The starting design was an 85-residue minibinder against 6-carboxy-5,6,7,8-tetrahydropterin synthase from Planctomycetota.

Target: MTSDVFEVSLEKESLVFSSAHFITFNGNVCERLHGHNYRCKCRVIGTLDENGYVIDFIALRDTLQRIVGELDHHVLLPINHPTISVEKKDAEVIARFEEKRWVFPEEDCVLLPIANTTAELLAMWIADQLIARLDAKTKATLDKVVVSVDENHGQWASAESSI

Starting binder: GEEEVYEAFYKQLRELYENGFSSVKRFDKNGELLASIDFDSDDEEEMDRKIKATALQFARITLRRLANGDGSDAALFSVLALLNQ

The predicted pose of the binder on its target:
């Protein structure tokens, strides 16, 4: 018998990350390195568990805060990009696009297994990480998670991940 | 009873509000919105009144489900009775 569904929304000021990146668009245009003060929010949809809790919301919030914190104050680089190459060499990360080259200390970078560091693909990666890091107890009543990322004052991109 | 279920929902909604969540919505099996709360007030007394009102709404919905034999809320009621010990 299908039960009622609860949707709980989390939009907290601490769910922000300030990161630098560049993306490609229109086939072969690569932006200059720049930054955003990203905002992150989450909607969680689930049912009641045998213990009367809809979802372990504190664990979910703490996990999302940790994921966001790992991106904060870093250069985000796409290791699955078709035309941007990203290489670790010694204690450095080297990114290349055509004749352009960027060199960063390794510790300043997060290498993301995504094709481009767009808000949409960041939202998808965050959602996938959230699901992967939550334990079985927390996930027991989750139906889906929707993560939204805003890079510029209300230009939200969202990704849905079903359990 | 109603008081035990109410107190459990009040506690959970209070916890969500204090931990920075922005809203809770309850939908039936067909996707129809039954009740909701936005945690959108800086006035602590106003917010507490909203939480109390929503907790009561949620409790009444749950008790109606139990009266109609909707089994998923029976487990909730058993757990809520335990948590109020």
């Amino acid at each position: 018998m299908t039960s009622d569904v609860f949707e709980v929304s989390l939009e907290k000021e601490s769910l922000v990350f300030s990161s630098a990146h560049f993306i490609t668009f229109n086939g072969n245009v690569c932006e200059r390195l720049h930054g955003h003060n990203y905002r992150c929010k989450c909607r969680v949809i689930g049912t009641l568990d045998e213990n009367g809790y809809v979802i372990d919301f504190i664990a979910l919030r703490d996990t999302l805060q940790r994921i966001v914190g790992e991106l904060d104050h870093h250069v985000l680089l796409p290791i699955n990009h078709p035309t941007i190459s990203v290489e670790k060499k010694d204690a450095e990360v080297i990114a290349r696009f055509e004749e352009k080259r960027w060199v960063f200390p390794e510790e300043d970078c997060v290498l993301l297994p995504i094709a481009n560091t767009t808000a949409e693909l960041l939202a998808m990666w965050i959602a996938d990480q959230l699901i992967a890091r939550l334990d079985a107890k927390t996930k027991a009543t989750l139906d889906k998670v929707v993560v939204s990322v805003d890079e510029n004052h209300g230009q939200w991109a969202s990704a849905e991940s079903s359990i | 009873g109603e008081e035990e279920v109410y107190e459990a929902f009040y506690k959970q909604l209070r916890e969500l509000y204090e931990n920075g969540f922005s809203s809770v919505k309850r939908f039936d099996k067909n996707g129809e919105l039954l009740a909701s709360i936005d945690f959108d007030s800086d006035d602590e007394e106003e917010m507490d009144r909203k939480i109390k009102a929503t907790a009561l709404q949620f409790a009444r919905i749950t008790l109606r489900r139990l009266a109609n034999g909707d089994g998923s809320d029976a487990a909730l009621f058993s757990v809520l009775a335990l948590l109020n010990q």

Nothing here was measured: all structures and binding outcomes are predictions.

The binder's first strand paired with the target's Val5, Glu7 and Ser9 through backbone hydrogen bonds. Binder Phe9, Leu16, Phe21, Val24 and Phe58 covered a hydrophobic patch formed by target Phe6, Val8, Leu10 and Phe57. Binder Arg26 and Arg65 made salt bridges to target Asp4. Each mutant was compared with the parent, the best design up to that point.

## Mutant 1

With Leu16 to Met, Val24 to Gln, Phe27 to Tyr and Arg65 to His, binding was likely to be comparable. Met16 still covered target Val8 and Phe57, Gln24 reached Phe6, and Tyr27 kept the strand pairing. His65 replaced the salt bridge to target Asp4 with a hydrogen bond. The parent stayed.

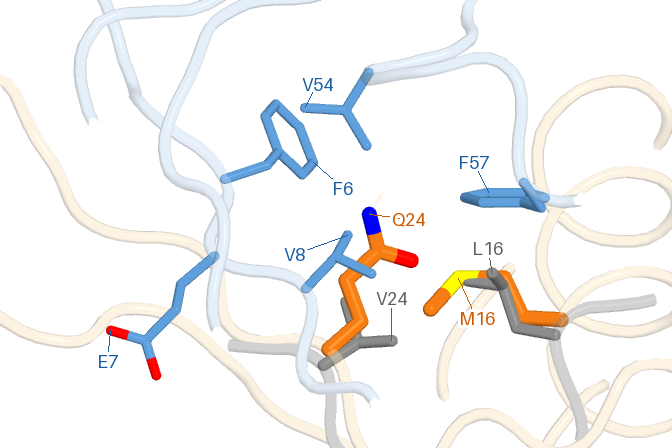
Val24 to Gln and Leu16 to Met near target Phe6, Val8 and Phe57, with old side chains gray, new ones orange and target residues blue. Only one of the repeated predictions is pictured each time, with dashes for its possible hydrogen bonds; a bond that most other predictions lack is treated as absent in the text.

## Mutant 2

Gln12 to Trp, Ser22 to Asp, Arg26 to Gln and Asp70 to Gly were together predicted to be neutral. The pose shifted, and Trp12 exchanged a hydrogen bond to target Gly52 for hydrophobic contacts. Asp22 gained a salt bridge to target Lys12 but approached the like-charged Glu11, while Gln26 gave up its bridge to Asp4. These trades may have cancelled.

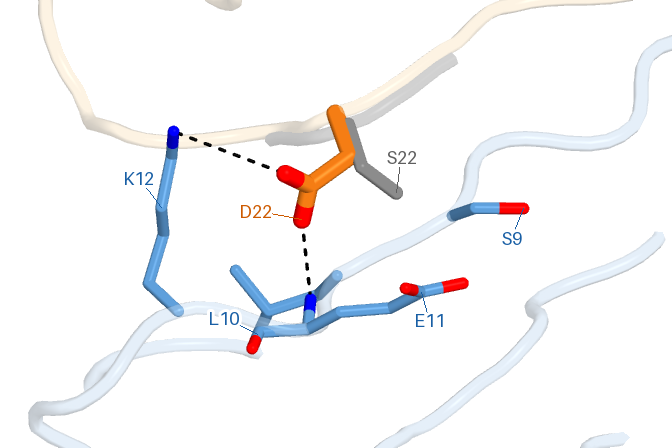
Ser22 to Asp beside target Ser9, Glu11 and Lys12.

## Mutant 3

Carrying Lys25 to Ile, Lys29 to Gln and Val79 to Lys, the binder roughly matched the parent's predicted binding. Ile25 kept the backbone pairing with target Glu7, suggesting that the lost salt bridge was dispensable. The other sites made little contact.

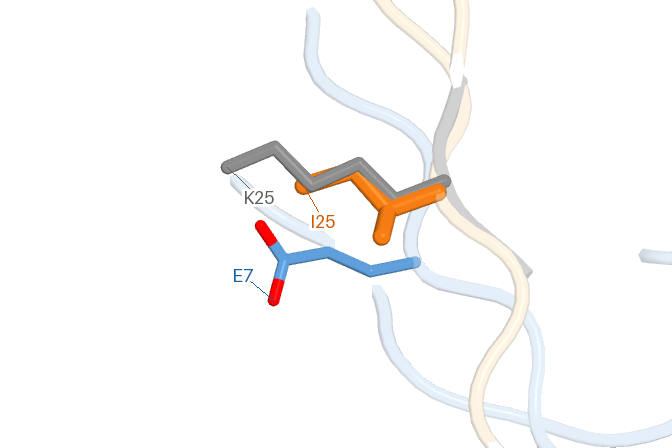
Lys25 to Ile beside target Glu7.

## Mutant 4

With Ser23 to Lys, Arg65 to Tyr and Ala75 to Leu, binding was likely to be far poorer. No reliable complex emerged. The edits removed a hydroxyl bonded to target Ser9, removed a charge facing Asp4 and added bulk near Glu50; their effects could not be separated.

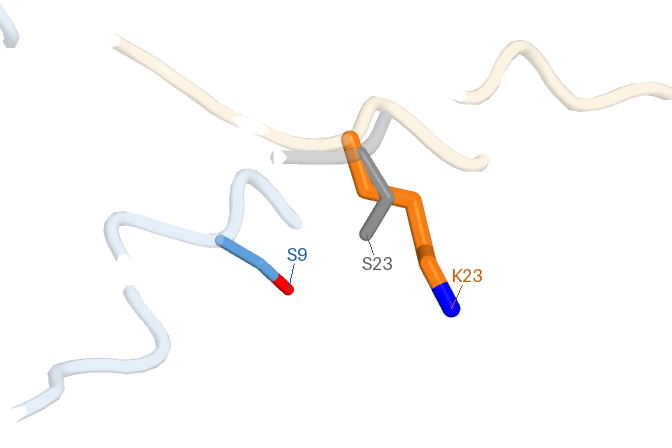
Ser23 to Lys beside target Ser9.

## Mutant 5

Ala8 to Thr and Tyr17 to Glu, both in the first helix, were a predicted improvement. Thr8 grazed target Asn51 and Gly52, and Glu17 stayed off the interface. Binder Glu15 now met target Phe57 and binder Phe27 met target Val5, so the benefit may have been indirect. This mutant became the parent.

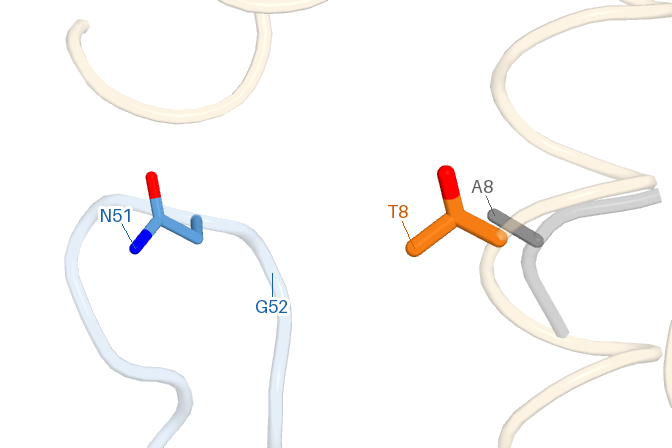
Ala8 to Thr near target Asn51 and Gly52.

## Mutant 6

Carrying Phe21 to Trp, Lys25 to Glu and Gly71 to Leu, the binder formed a much weaker predicted interaction. Trp21 touched more of the target, but binder Ser22 lost a hydrogen bond to target Ser9. Glu25 faced target Glu7 with like charge. Crowding and repulsion were both plausible causes.

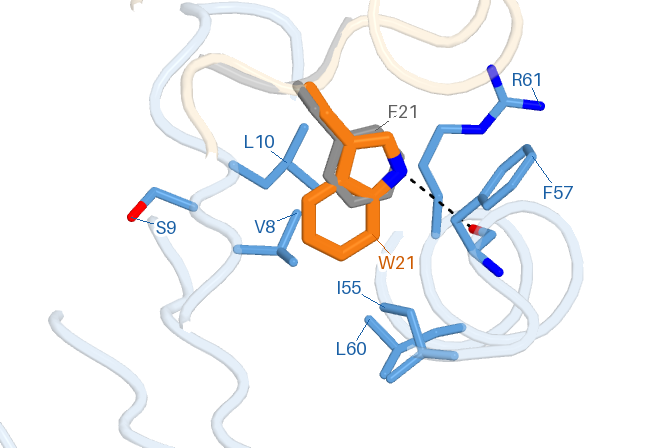
Phe21 to Trp among target Val8, Leu10, Phe57 and Arg61.

## Mutant 7

With Arg26 to Tyr and Lys29 to Pro, expected binding fell sharply. Tyr26 traded the salt bridge to target Asp4 for a hydrogen bond, and Pro29 settled against target Thr2 through Asp4. Proline restricts the backbone and may have strained this loop, though the contacts identified no clear cause.

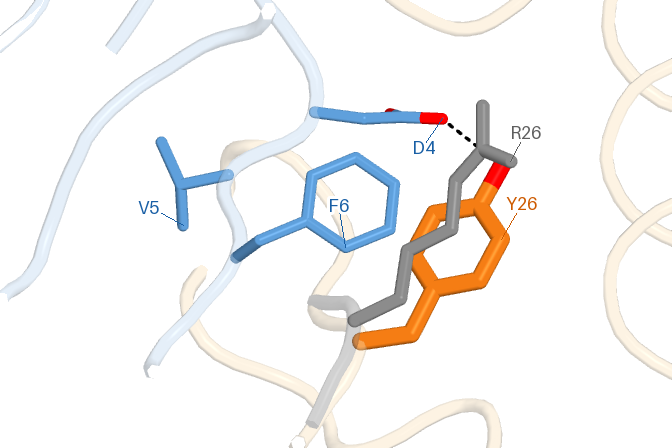
Arg26 to Tyr beside target Asp4 and Phe6.

## Mutant 8

Leu16 to Asn, Ser23 to Pro, Phe27 to Thr and Asp73 to Ala were a large predicted setback, leaving the binder without a dependable placement. Proline lacks the amide hydrogen used in strand pairing, here with target Ser9, and Asn16 made a hydrophobic contact site polar. Either could have contributed.

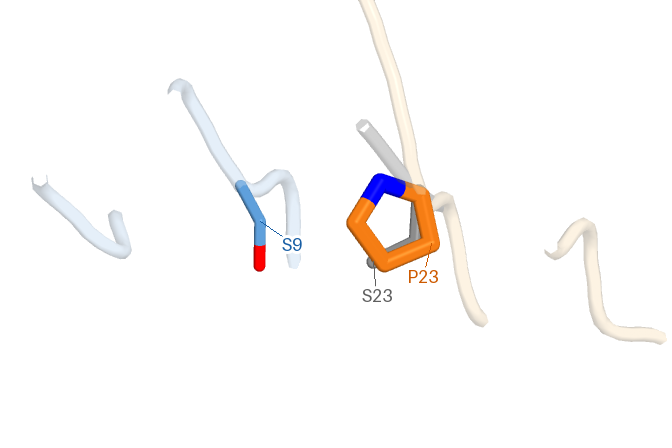
Ser23 to Pro beside target Ser9.

## Mutant 9

Carrying Gly71 to Leu, Ala74 to Lys and Ser78 to Ile, the binder was modelled as binding much more weakly. Ile78 gained contact with target Leu48, Glu50 and Gly52, and Lys74 brushed Leu48. The contacts explained little, but both mutants with Leu71 had fared badly, hinting that this loop needed glycine's flexibility.

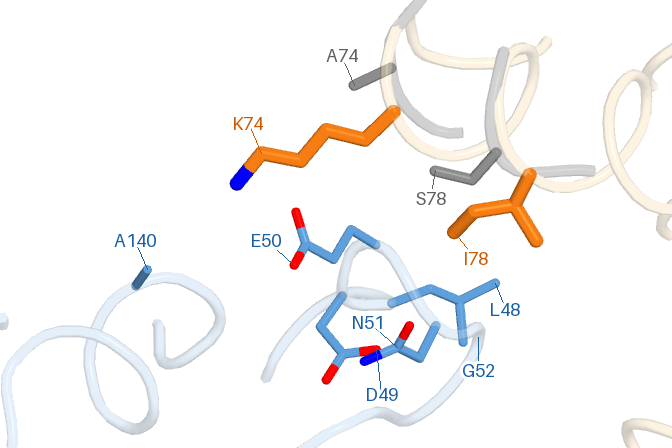
Ser78 to Ile and Ala74 to Lys near target Leu48, Glu50 and Gly52.

## Mutant 10

With Phe9 to Met and Lys29 to Tyr, binding was likely to be far poorer. Tyr29 reached target Thr2, but Met9 lost the ring's contacts with Phe6 and Leu48. Binder Gln12 and Glu15 also lost contacts, suggesting that Phe9 helped seat the first helix.

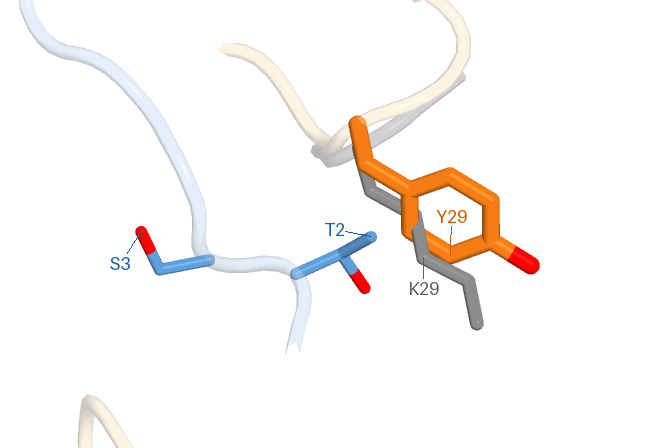
Lys29 to Tyr near target Thr2 and Ser3.

## Mutant 11

Glu15 to Asp, Arg26 to Tyr, Phe27 to Val and Ser72 to Asp were a severe predicted setback. The binder found no convincing position. The shorter side chains at 15 and 27 might have fallen short of target Phe57 and Val5, but no edit was isolated.

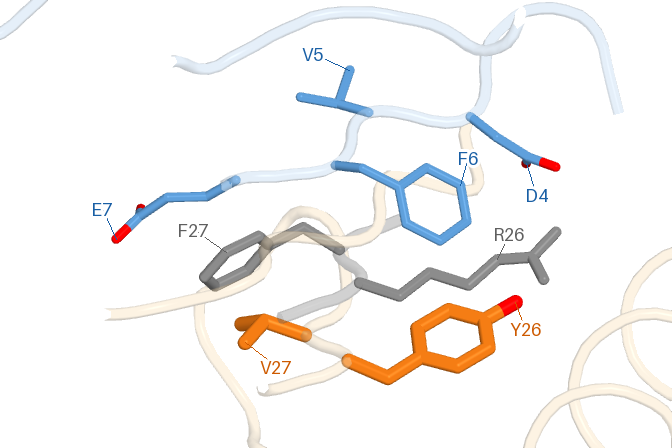
Arg26 to Tyr and Phe27 to Val along target Asp4 through Glu7.

## Mutant 12

Carrying Glu4 to Gly, Val24 to Phe, Arg26 to Tyr and Leu63 to Ile, the binder formed a stronger predicted interaction and became the parent. Phe24 extended from target Val8 to Phe6 and Val54, covering more hydrophobic surface. Tyr26 lay against target Phe6 and hydrogen-bonded to Asp4, while Gly4 and Ile63 stayed clear. Tyr26's earlier setbacks therefore probably depended on the accompanying edits.

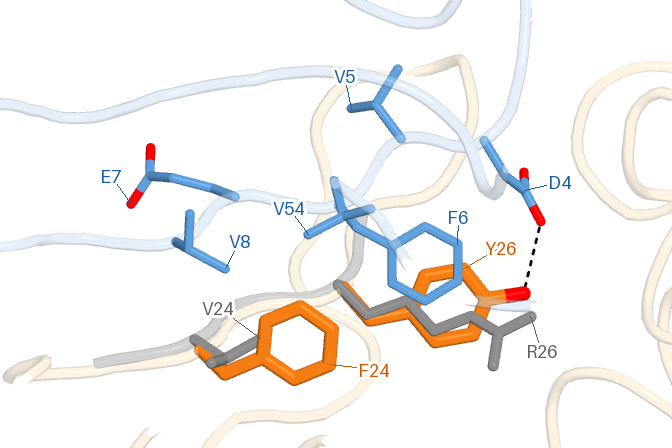
Arg26 to Tyr and Val24 to Phe near target Asp4, Phe6, Val8 and Val54.

## Mutant 13

With Thr8 to Tyr, Leu16 to Phe and Lys25 to Asn, predicted binding was far poorer, with no trustworthy arrangement. Rings at 8 and 16 may have crowded the first helix against target Tyr53 and Phe57. Asparagine, a poor strand former, was another suspect.

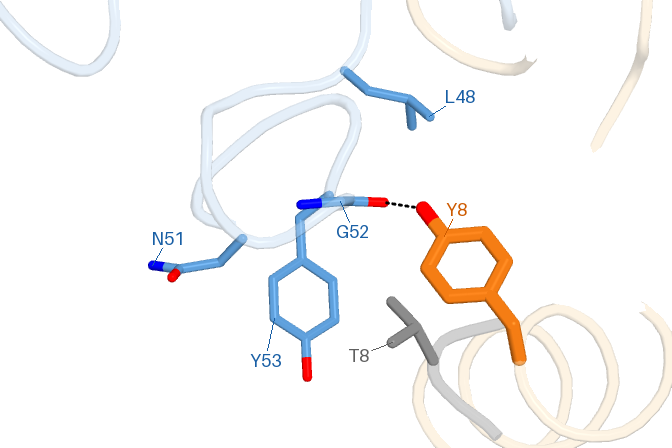
Thr8 to Tyr near target Asn51, Gly52 and Tyr53.

## Mutant 14

Phe27 to His, Leu34 to Asn and Leu76 to Phe were a major predicted setback. His27 kept its backbone pairing but lost side-chain contact with target Met1, Val5 and Glu7. Phe76 lost Leu76's contact with target Phe6. The binder shifted, apparently loosening the first helix too.

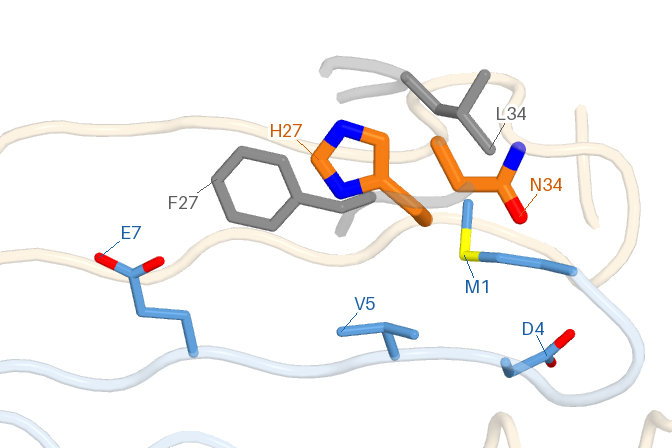
Phe27 to His and Leu34 to Asn near target Met1, Asp4, Val5 and Glu7.

## Mutant 15

Carrying Thr8 to Glu, Leu16 to Met and Asp28 to His, the binder formed a far weaker predicted interaction. Glu8 left target Gly52 and Tyr53, Met16 left Val8, and His28 remained peripheral. Met16 had been tolerated in mutant 1, so suspicion fell more on the other edits.

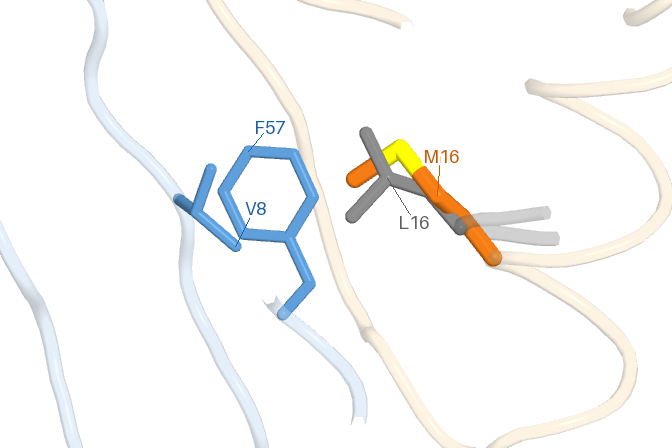
Leu16 to Met near target Val8 and Phe57.

## Mutant 16

With Thr8 to Asn, Leu16 to Ala and Ala75 to Ser, binding was likely to be better. Asn8 only skimmed target Asn51 through Tyr53, and Ser75 stayed against Thr47. Ala16 lost target Val8 but kept Phe57, which binder Phe24 now also reached, perhaps using the vacated space. This mutant became the parent.

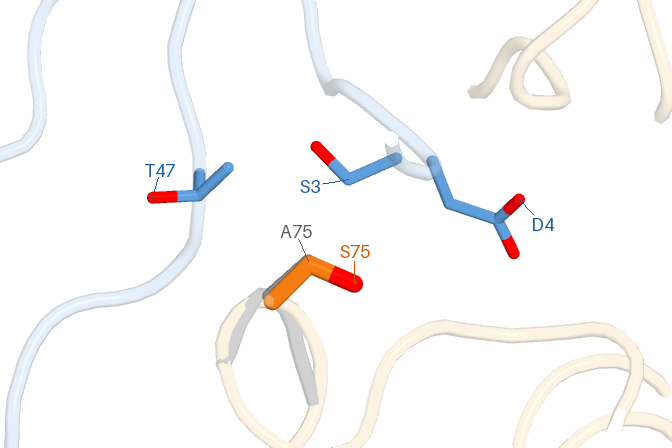
Ala75 to Ser near target Ser3, Asp4 and Thr47.

## Mutant 17

Lys11 to Arg, Phe24 to Val and Asp28 to Leu were predicted to be neutral, and the parent stayed. Val24 gave up the ring's broad hydrophobic contact, while Arg11 changed little. Leu28 rested on target Asp4, and binder Lys29 gained backbone pairing with target Ser3 and a salt bridge to Asp143, possibly compensating.

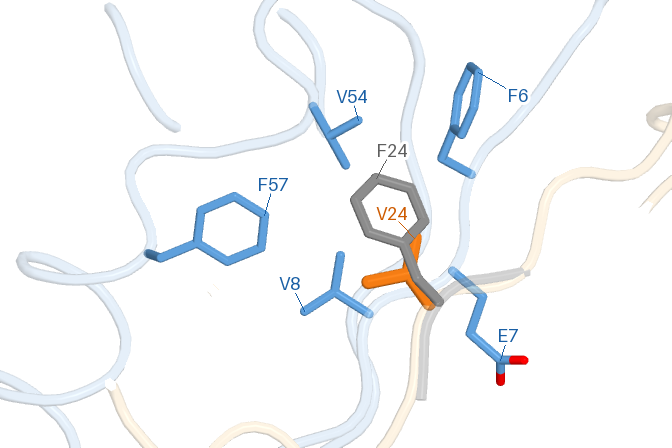
Phe24 to Val near target Phe6, Val8, Val54 and Phe57.

## What the predictions favored

Mutant 16 was best overall, with a confidently modelled interface and far better predicted binding than the start. It carried Glu4 to Gly, Ala8 to Asn, Leu16 to Ala, Tyr17 to Glu, Val24 to Phe, Arg26 to Tyr, Leu63 to Ile and Ala75 to Ser.

Final binder: GEEGVYENFYKQLREAEENGFSSFKYFDKNGELLASIDFDSDDEEEMDRKIKATALQFARITIRRLANGDGSDASLFSVLALLNQ

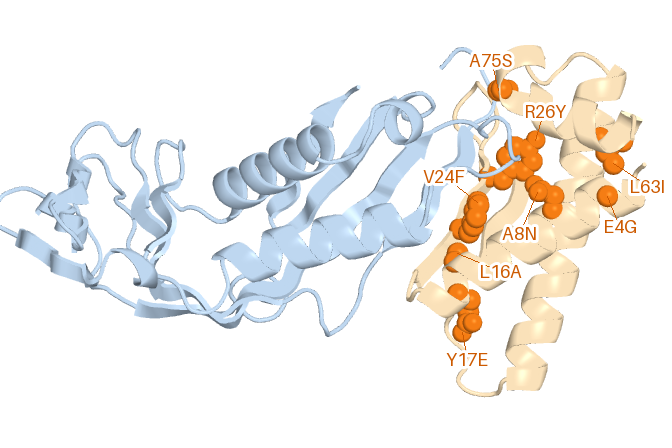
The final complex, target pale blue and binder pale orange, with side chains that differ from the start as orange spheres.

Because edits came in groups, individual preferences remained inferences. The predictions favored a binder strand, residues 22 to 27, paired with target Val5, Glu7 and Ser9, with serine at 23 and phenylalanine or tyrosine at 27. Binder Phe9, Phe21, Phe24, Phe58 and Leu76 covered the target's hydrophobic patch, with small Ala16 alongside, although valine could serve at 24.

Around that patch, they favored hydrogen-bonding side chains: binder Gln12 and Glu15 at the target's Gly52 to Val54 loop, binder Asn19 at target Arg61, and binder Tyr26 with Arg65 at target Asp4. Position 8 suited a modest, uncharged polar residue. The changes to avoid, on these predictions, were proline in the pairing strand or at 29, negative charge opposite target Glu7, loss of the ring at 9, small residues or histidine at 27, and added bulk at 16, 21 or 71.